# Editing a nanobody against an actinomycete carrier domain

Target, a carrier domain-containing protein from Actinomycetes (possibly one domain of it): MSDQPTTAPVTAESIEQALLSFLEERTKTAVPPTQDLFASGLVSSMFAMELVVHLEQHYEVAIVGADLKLDNFRTVRQMTELVLRLRDASAAVGGA

Starting nanobody: EVQLVESGGGLVQAGGSLRLSCVASGIGSLSQILAWYRQPPGNERDWVATIKLGRTYYADSVKGRFTVSRDNAKNTLYLQMNSLEPEDTATYYCWDFILDIWGQGTLVTVSS

This is the structural model for those sequences.
Amino acid sequence: MSDQPTTAPVTAESIEQALLSFLEERTKTAVPPTQDLFASGLVSSMFAMELVVHLEQHYEVAIVGADLKLDNFRTVRQMTELVLRLRDASAAVGGA
Amino acid sequence: EVQLVESGGGLVQAGGSLRLSCVASGIGSLSQILAWYRQPPGNERDWVATIKLGRTYYADSVKGRFTVSRDNAKNTLYLQMNSLEPEDTATYYCWDFILDIWGQGTLVTVSS
Repeated sequence: MSDQPTTAPVTAESIEQALLSFLEERTKTAVPPTQDLFASGLVSSMFAMELVVHLEQHYEVAIVGADLKLDNFRTVRQMTELVLRLRDASAAVGGA
Repeated sequence: EVQLVESGGGLVQAGGSLRLSCVASGIGSLSQILAWYRQPPGNERDWVATIKLGRTYYADSVKGRFTVSRDNAKNTLYLQMNSLEPEDTATYYCWDFILDIWGQGTLVTVSS
């Protein structure tokens, strides 16, 4: 009897909370979802590049072309919206 | 002040090859997330290839013909273009994710 219980679907709220927790662990600072991570200095350029790969690996999406823009990673909210959009596209491709 | 400088463009016959280069000038250096774009005459700028932390990605129109690479020691981004076609005629730009800037471009003209 080890069936995993049904988990809540991946939602804007769950993605946002996961990213906030990830950032709080790395920066040791509570980060509002709308705070500009680059202008505030909370995220170095090296860490920003690691964030791109983190999102790809954790959510199993590819971030290329027009989606690969700094503005998509400036805030937790923007990253959340990006991931949701890409998961919809990735699910459609994977379903084919 | 940082500028990106593309080079290696020119006139080449269909089926030929060119290697484009991109370097950062001034006191900056290229990041680990970089891309090539191209703007055909009279058209919008299109994504060509991306390299991020060693992983490479290509537009369908160039897969198998183009190779993007980065030389960390030389701080240089390359685009090797093989089996060139007239439709590859464009001004090619490099782009850096962290700097969020474009180069001035290098013109590639592929004649039949």

The binding site was largely helical. It offered a hydrophobic surface that included target Met49, Val52, Leu68, Leu70 and Phe73, along with polar Ser45, acidic Glu56 and a loop around Val64 and Gly65. In the starting nanobody, CDR1 lay against target Met49, CDR2 reached Glu56, the framework met the loop, and CDR3 covered much of the hydrophobic surface.

Residues are numbered sequentially along each chain, not by an antibody scheme. Nothing was measured in a laboratory: every structure and outcome was computed. Each design was made from, and compared with, the best one so far, called the incumbent.

## CDR2 and the hydrophobic surface under CDR3

The first design combined Leu53→Pro and Tyr57→Asp in CDR2, which together pushed predicted binding upward. Leu53 had rested on target Val53, whereas proline made no lasting contact. Asp57 still touched target Val64, although it brought a negative charge near Glu56, and binder Arg55 newly met target Glu56 and Ala62. Proline may have favored a useful loop shape, but neither edit could be credited alone. Both were carried forward.

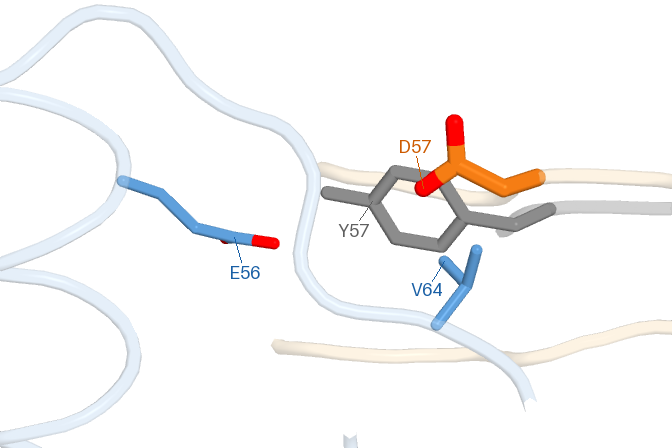
Tyr57→Asp beside target Glu56 and Val64, with the old side chain in gray, the new one in orange and target residues in blue. Only one of the repeated predictions is pictured each time, with dashes for its possible hydrogen bonds; the text follows the consensus of the predictions, so the two can differ.

According to the prediction, the Phe97→Trp design bound the target less well than the incumbent. In CDR3, Phe97 had nestled among target Val52, Leu68, Lys69, Leu70 and Phe73. Tryptophan exchanged Lys69 for Ala48 and added a hydrogen bond to the Leu68 backbone, but binder Ile98 lost target Met49. The larger ring perhaps crowded its neighbor, and Phe97 stayed.

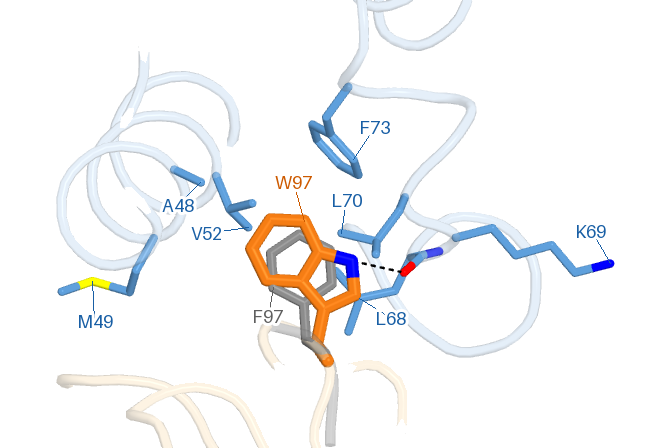
Phe97→Trp among target Ala48, Met49, Val52, Leu68, Lys69, Leu70 and Phe73.

With Gly28→Ser and Lys52→Arg, the binder's affinity was expected to fall. Position 28 in CDR1 made no stable contact in either form. In CDR2, Lys52 had lain against target Val52, Glu56 and Leu68, forming a salt bridge with Glu56 and a hydrogen bond to the Ile63 backbone. Arginine kept only the salt bridge. Binder Arg55 traded its packing for another bridge to Glu56, and framework Tyr37 lost its hydrogen bond to the target Gly65 backbone. Arginine's broad tip may have fitted less neatly, and both edits were dropped.

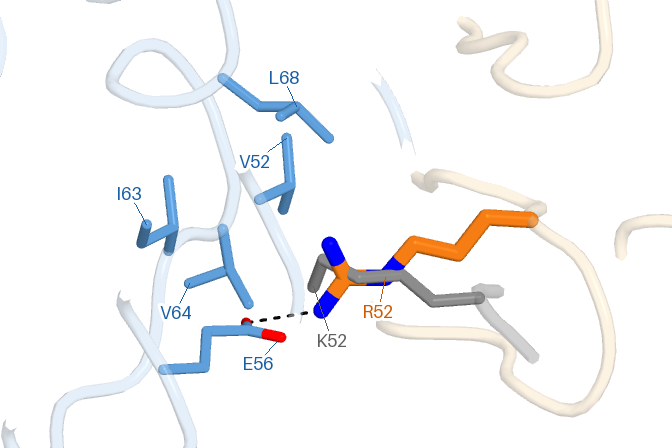
Lys52→Arg near target Val52, Glu56, Ile63, Val64 and Leu68.

In terms of predicted binding, the Asp57→Ser design was essentially unchanged. Serine removed the negative charge near target Glu56, which gained a salt bridge from binder Arg55, but it only grazed target Val64. Better electrostatics may have offset poorer packing. The incumbent kept Asp57.

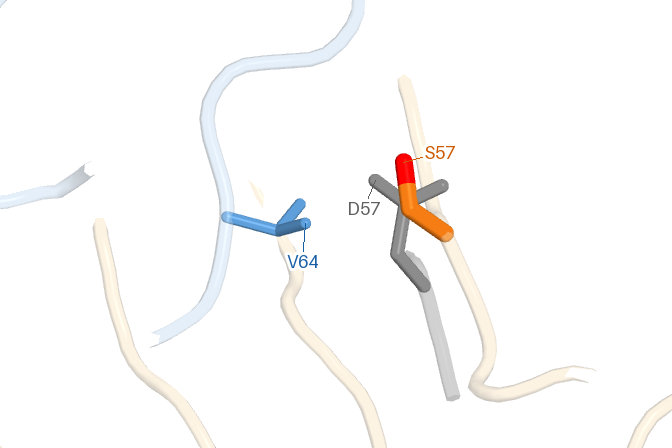
Asp57→Ser beside target Val64.

## The methionines and the neighboring hydrophobic surface

Carrying Gln32→Phe and Lys52→Arg, the binder formed a modelled interaction far weaker than the incumbent's. Position 32 in CDR1 shifted from target Met49 to Met46. Arg52 preserved lysine's salt bridge and backbone hydrogen bond but not its packing. Binder Ile33 also lost target Met49 and Val52, and binder Tyr37 again lost its hydrogen bond, suggesting a disturbance beyond the edited positions. The pair was discarded.

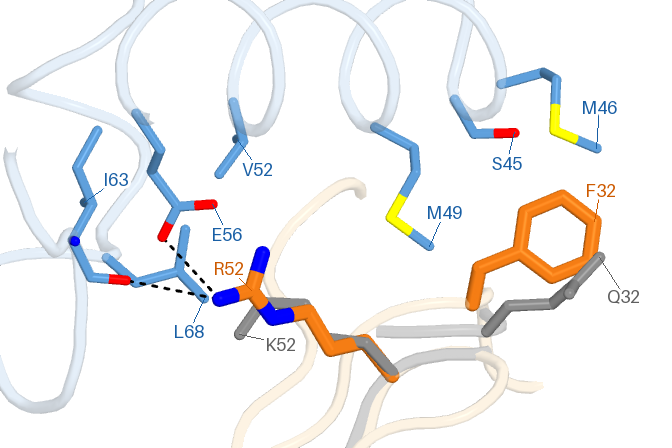
Lys52→Arg and Gln32→Phe near target Met46, Met49, Val52 and Glu56, with the old binder laid onto the new pose.

Phe97→Gly pushed predicted binding sharply downward. Glycine left no side chain to cover the surface around target Val52, Leu68 and Phe73, and the binder could no longer be placed reliably. The ring appeared to serve as an anchor, and it was retained.

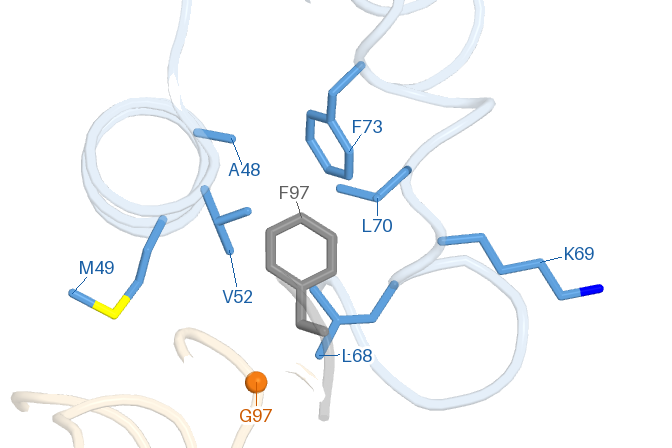
Phe97→Gly with target Val52, Leu68, Lys69, Leu70 and Phe73.

With Gln32→Phe alone, the binder was predicted to bind better than the incumbent. Glutamine had touched only target Met49, while phenylalanine reached both Met46 and Met49. Flexible, polarizable methionines pack well against aromatic rings, which probably explained the gain. The result also implicated Arg52 in the earlier loss with this edit. Phe32 was carried forward.

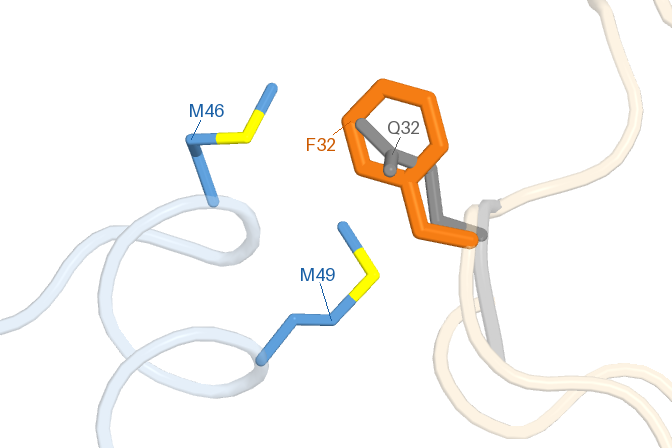
Gln32→Phe beside target Met46 and Met49.

With Ile33→Ala in CDR1, affinity was expected to fall steeply. Isoleucine had spanned target Met49, Val52 and Leu68, but alanine reached only Met49. Binder Ser31 lost Met49, and binder Arg55 lost a hydrogen bond to the target Val61 backbone. A lone methyl group likely left a gap in the hydrophobic interface, and Ile33 stayed.

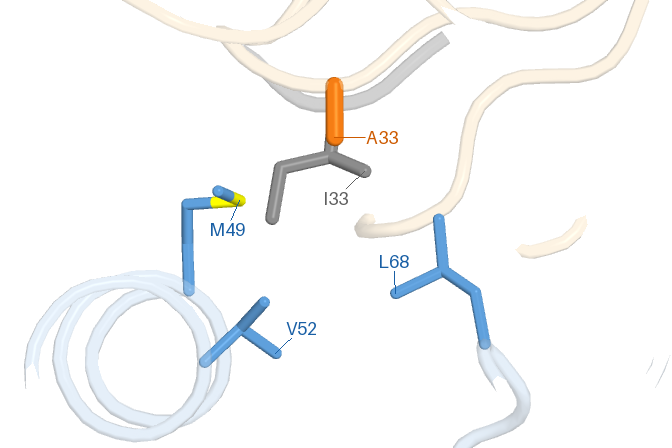
Ile33→Ala with target Met49, Val52 and Leu68.

The design with Phe32→Ile and Ile98→Leu was impaired in computed binding. Ile32 held target Met49 but gave up Met46, while Leu98 in CDR3 touched target Ser45 and Met49 just as isoleucine had. The missing ring was the more visible cause, though the edits were not separated. Neither was kept.

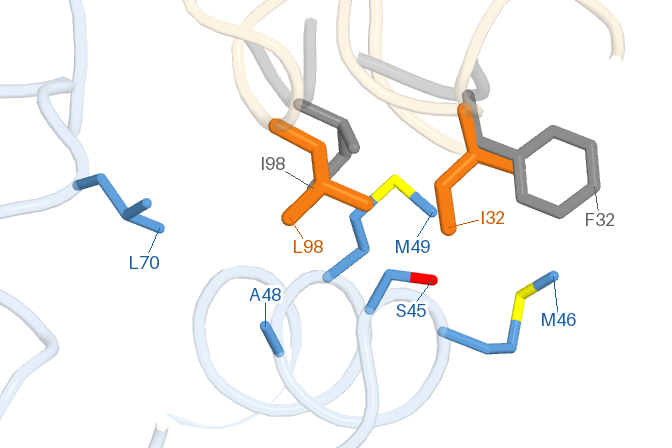
Phe32→Ile and Ile98→Leu near target Ser45, Met46 and Met49.

Carrying Phe97→Trp and Ile98→Leu, the binder formed a weaker predicted interaction than the incumbent did. Tryptophan again gained target Ala48 and the Leu68 backbone hydrogen bond while losing Lys69. Binder positions 31, 97 and 98 all lost target Met49, although Pro53 picked it up. The added hydrogen bond apparently could not repay the altered packing, and the incumbent stood.

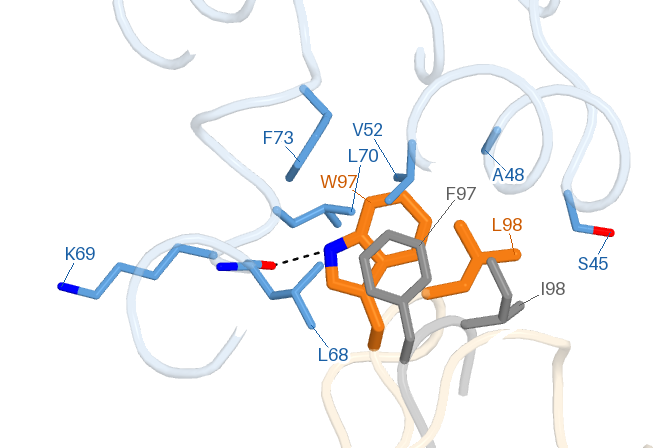
Phe97→Trp and Ile98→Leu among target Ser45, Ala48, Val52, Leu68 and Phe73.

Phe32→Leu with Phe97→Pro drove predicted binding far down. Leu32 lost target Met46, and Pro97 retained only Leu68 from phenylalanine's broad footprint. Binder Lys52 and Arg55 also shed contacts, while Tyr37, Pro53 and Ile98 found new ones. Those gains seemed a poor exchange for the aromatic rings, and both edits were rejected.

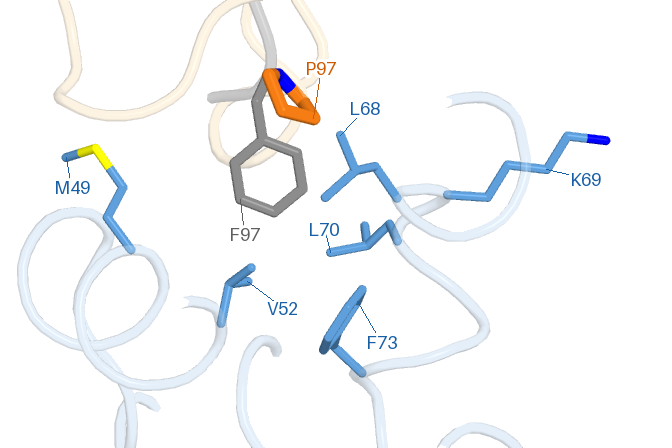
Phe97→Pro with target Met49, Val52, Leu68, Lys69, Leu70 and Phe73.

## The Ser45 region and the charged contacts

According to the prediction, the design with Lys52→Arg and Ile98→Tyr bound better than the incumbent. Ile98 had touched target Ser45 and Met49. Tyrosine instead lay against Phe38, Ser44, Ser45 and Ala48 and hydrogen-bonded to the Val43 backbone, a partly polar setting suited to a ring bearing a hydroxyl. Arg52 kept only the salt bridge to target Glu56. Elsewhere, binder Phe32, Pro53 and Trp95 gained contacts, while Ser31, Tyr37 and Trp47 lost some. Given arginine's earlier results, tyrosine was the likelier source of the gain, but it was never tested alone. Both edits were carried forward.

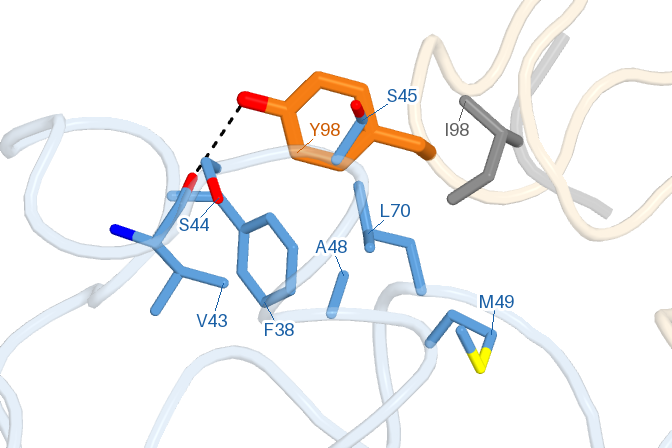
Ile98→Tyr among target Phe38, Val43, Ser44, Ser45, Ala48 and Met49.

With Phe97→Met and Tyr98→Leu, affinity was expected to drop greatly. Both replacements were hydrophobic, yet no dependable bound arrangement emerged. Hydrophobicity alone probably could not replace the flat rings and the hydrogen bond to target Val43. The incumbent remained.

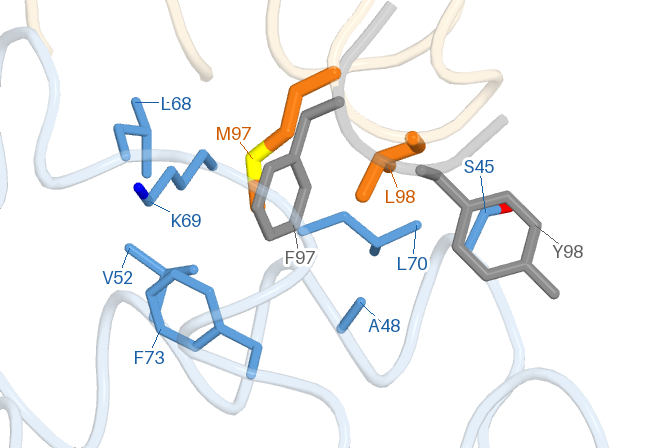
Phe97→Met and Tyr98→Leu with target Ser45, Ala48, Val52, Leu68 and Phe73.

In modelled binding, the design with Tyr98→Thr and Asp100→Tyr was severely impaired. In CDR3, Asp100 had touched target Leu70 and formed a salt bridge with Arg74, while lying near the like-charged Asp71. The edits removed both that charge and the ring at position 98. The resulting pose was too uncertain for contacts to apportion the loss, and neither edit was kept.

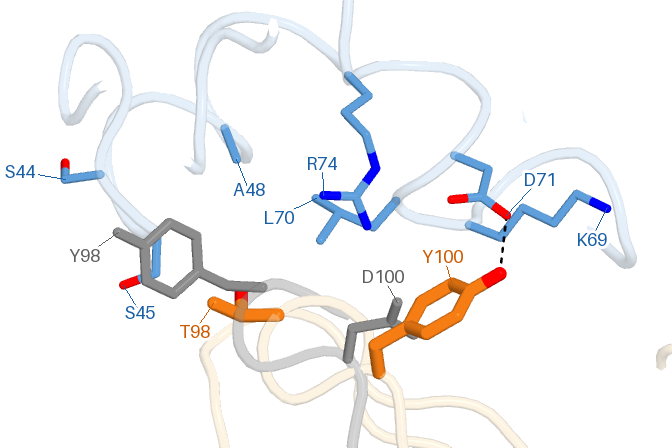
Tyr98→Thr and Asp100→Tyr with target Ser44, Ser45, Leu70, Asp71 and Arg74.

Carrying Asp100→Asn, the binder formed a predicted interaction that roughly matched the incumbent's. Asparagine stayed on target Leu70 but gave up both the attraction to Arg74 and the repulsion from Asp71, changes that may have cancelled. Asp100 was retained.

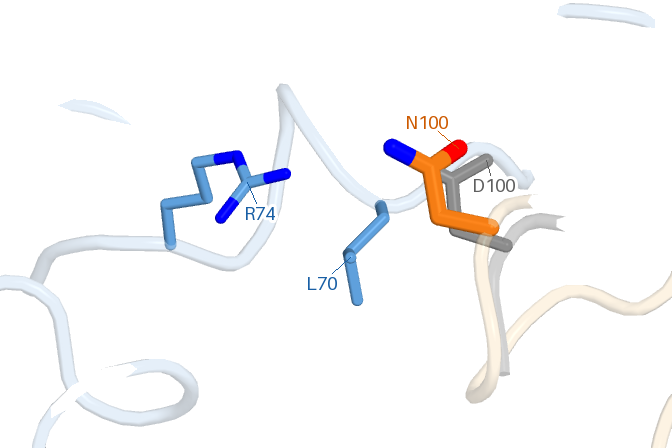
Asp100→Asn beside target Leu70 and Arg74.

Ser31→Thr in CDR1 moved predicted binding upward. Serine had only brushed target Ser45, whereas threonine settled against it. The added methyl group plausibly closed a small gap while preserving a hydroxyl beside a polar neighbor. This design became the incumbent.

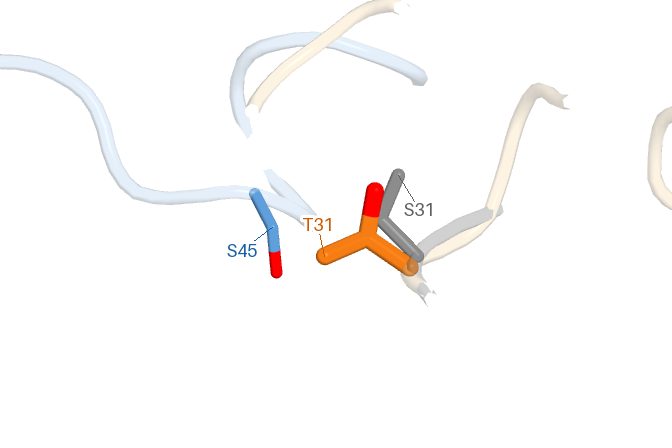
Ser31→Thr beside target Ser45.

With Asp100→Ser, affinity was expected to decline. Like asparagine, serine kept target Leu70 and lost the charge interactions with Asp71 and Arg74, so the contacts did not explain the different outcomes. Its smaller size may have mattered. Asp100 stayed.

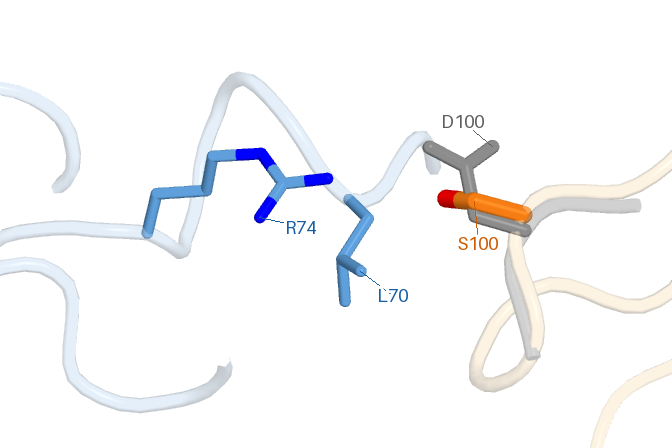
Asp100→Ser beside target Leu70 and Arg74.

The design with Phe97→Arg and Tyr98→Gln was greatly impaired in predicted binding. The nanobody adopted a different pose, in which Arg97 found no consistent partner and Gln98 lay on target Leu68 instead of the Ser45 region. Burying a charge on the hydrophobic surface was probably too costly, although the loss of tyrosine may also have contributed. Both edits were discarded.

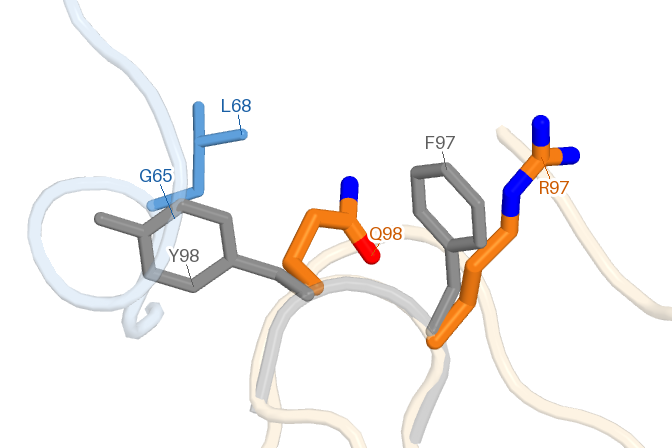
Phe97→Arg and Tyr98→Gln near target Gly65 and Leu68, with the old binder laid onto the new pose.

## The interface as a whole

The best design overall: EVQLVESGGGLVQAGGSLRLSCVASGIGSLTFILAWYRQPPGNERDWVATIRPGRTDYADSVKGRFTVSRDNAKNTLYLQMNSLEPEDTATYYCWDFYLDIWGQGTLVTVSS

It carried Ser31→Thr, Gln32→Phe, Lys52→Arg, Leu53→Pro, Tyr57→Asp and Ile98→Tyr. Its interface was modelled with confidence, and it was predicted to bind far better than the starting nanobody.

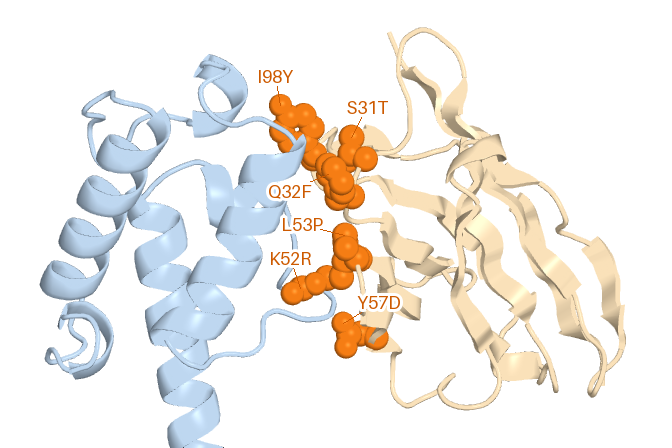
The final complex, with the target in pale blue, the binder in pale orange and the side chains that differ from the start as orange spheres.

The predictions favored a binder built around well-fitted aromatic and hydrophobic side chains. Phe97 covered the surface formed by target Val52, Leu68, Leu70 and Phe73, with Ile33 supplying bulk against Met49 and Leu68. Phe32 spanned target Met46 and Met49. The more polar region around target Ser45 suited Tyr98, which combined packing with a backbone hydrogen bond, and the small, branched Thr31.

Among the polar contacts, every incumbent offered target Glu56 a positive charge from position 52. Lysine was preferred alongside Ile98, and arginine advanced only together with Tyr98. Pro53 and Asp57 were favored as a pair, although position 57 also tolerated serine. Position 100 accepted aspartate or asparagine but fared worse with serine.

The predictions argued against shortening Ile33 and against replacing the rings at positions 32, 97 and 98, although those at 32 and 98 were removed only in paired edits. Above all, they favored leaving Phe97 in place: every design that replaced it lost ground, even when the replacement added a hydrogen bond.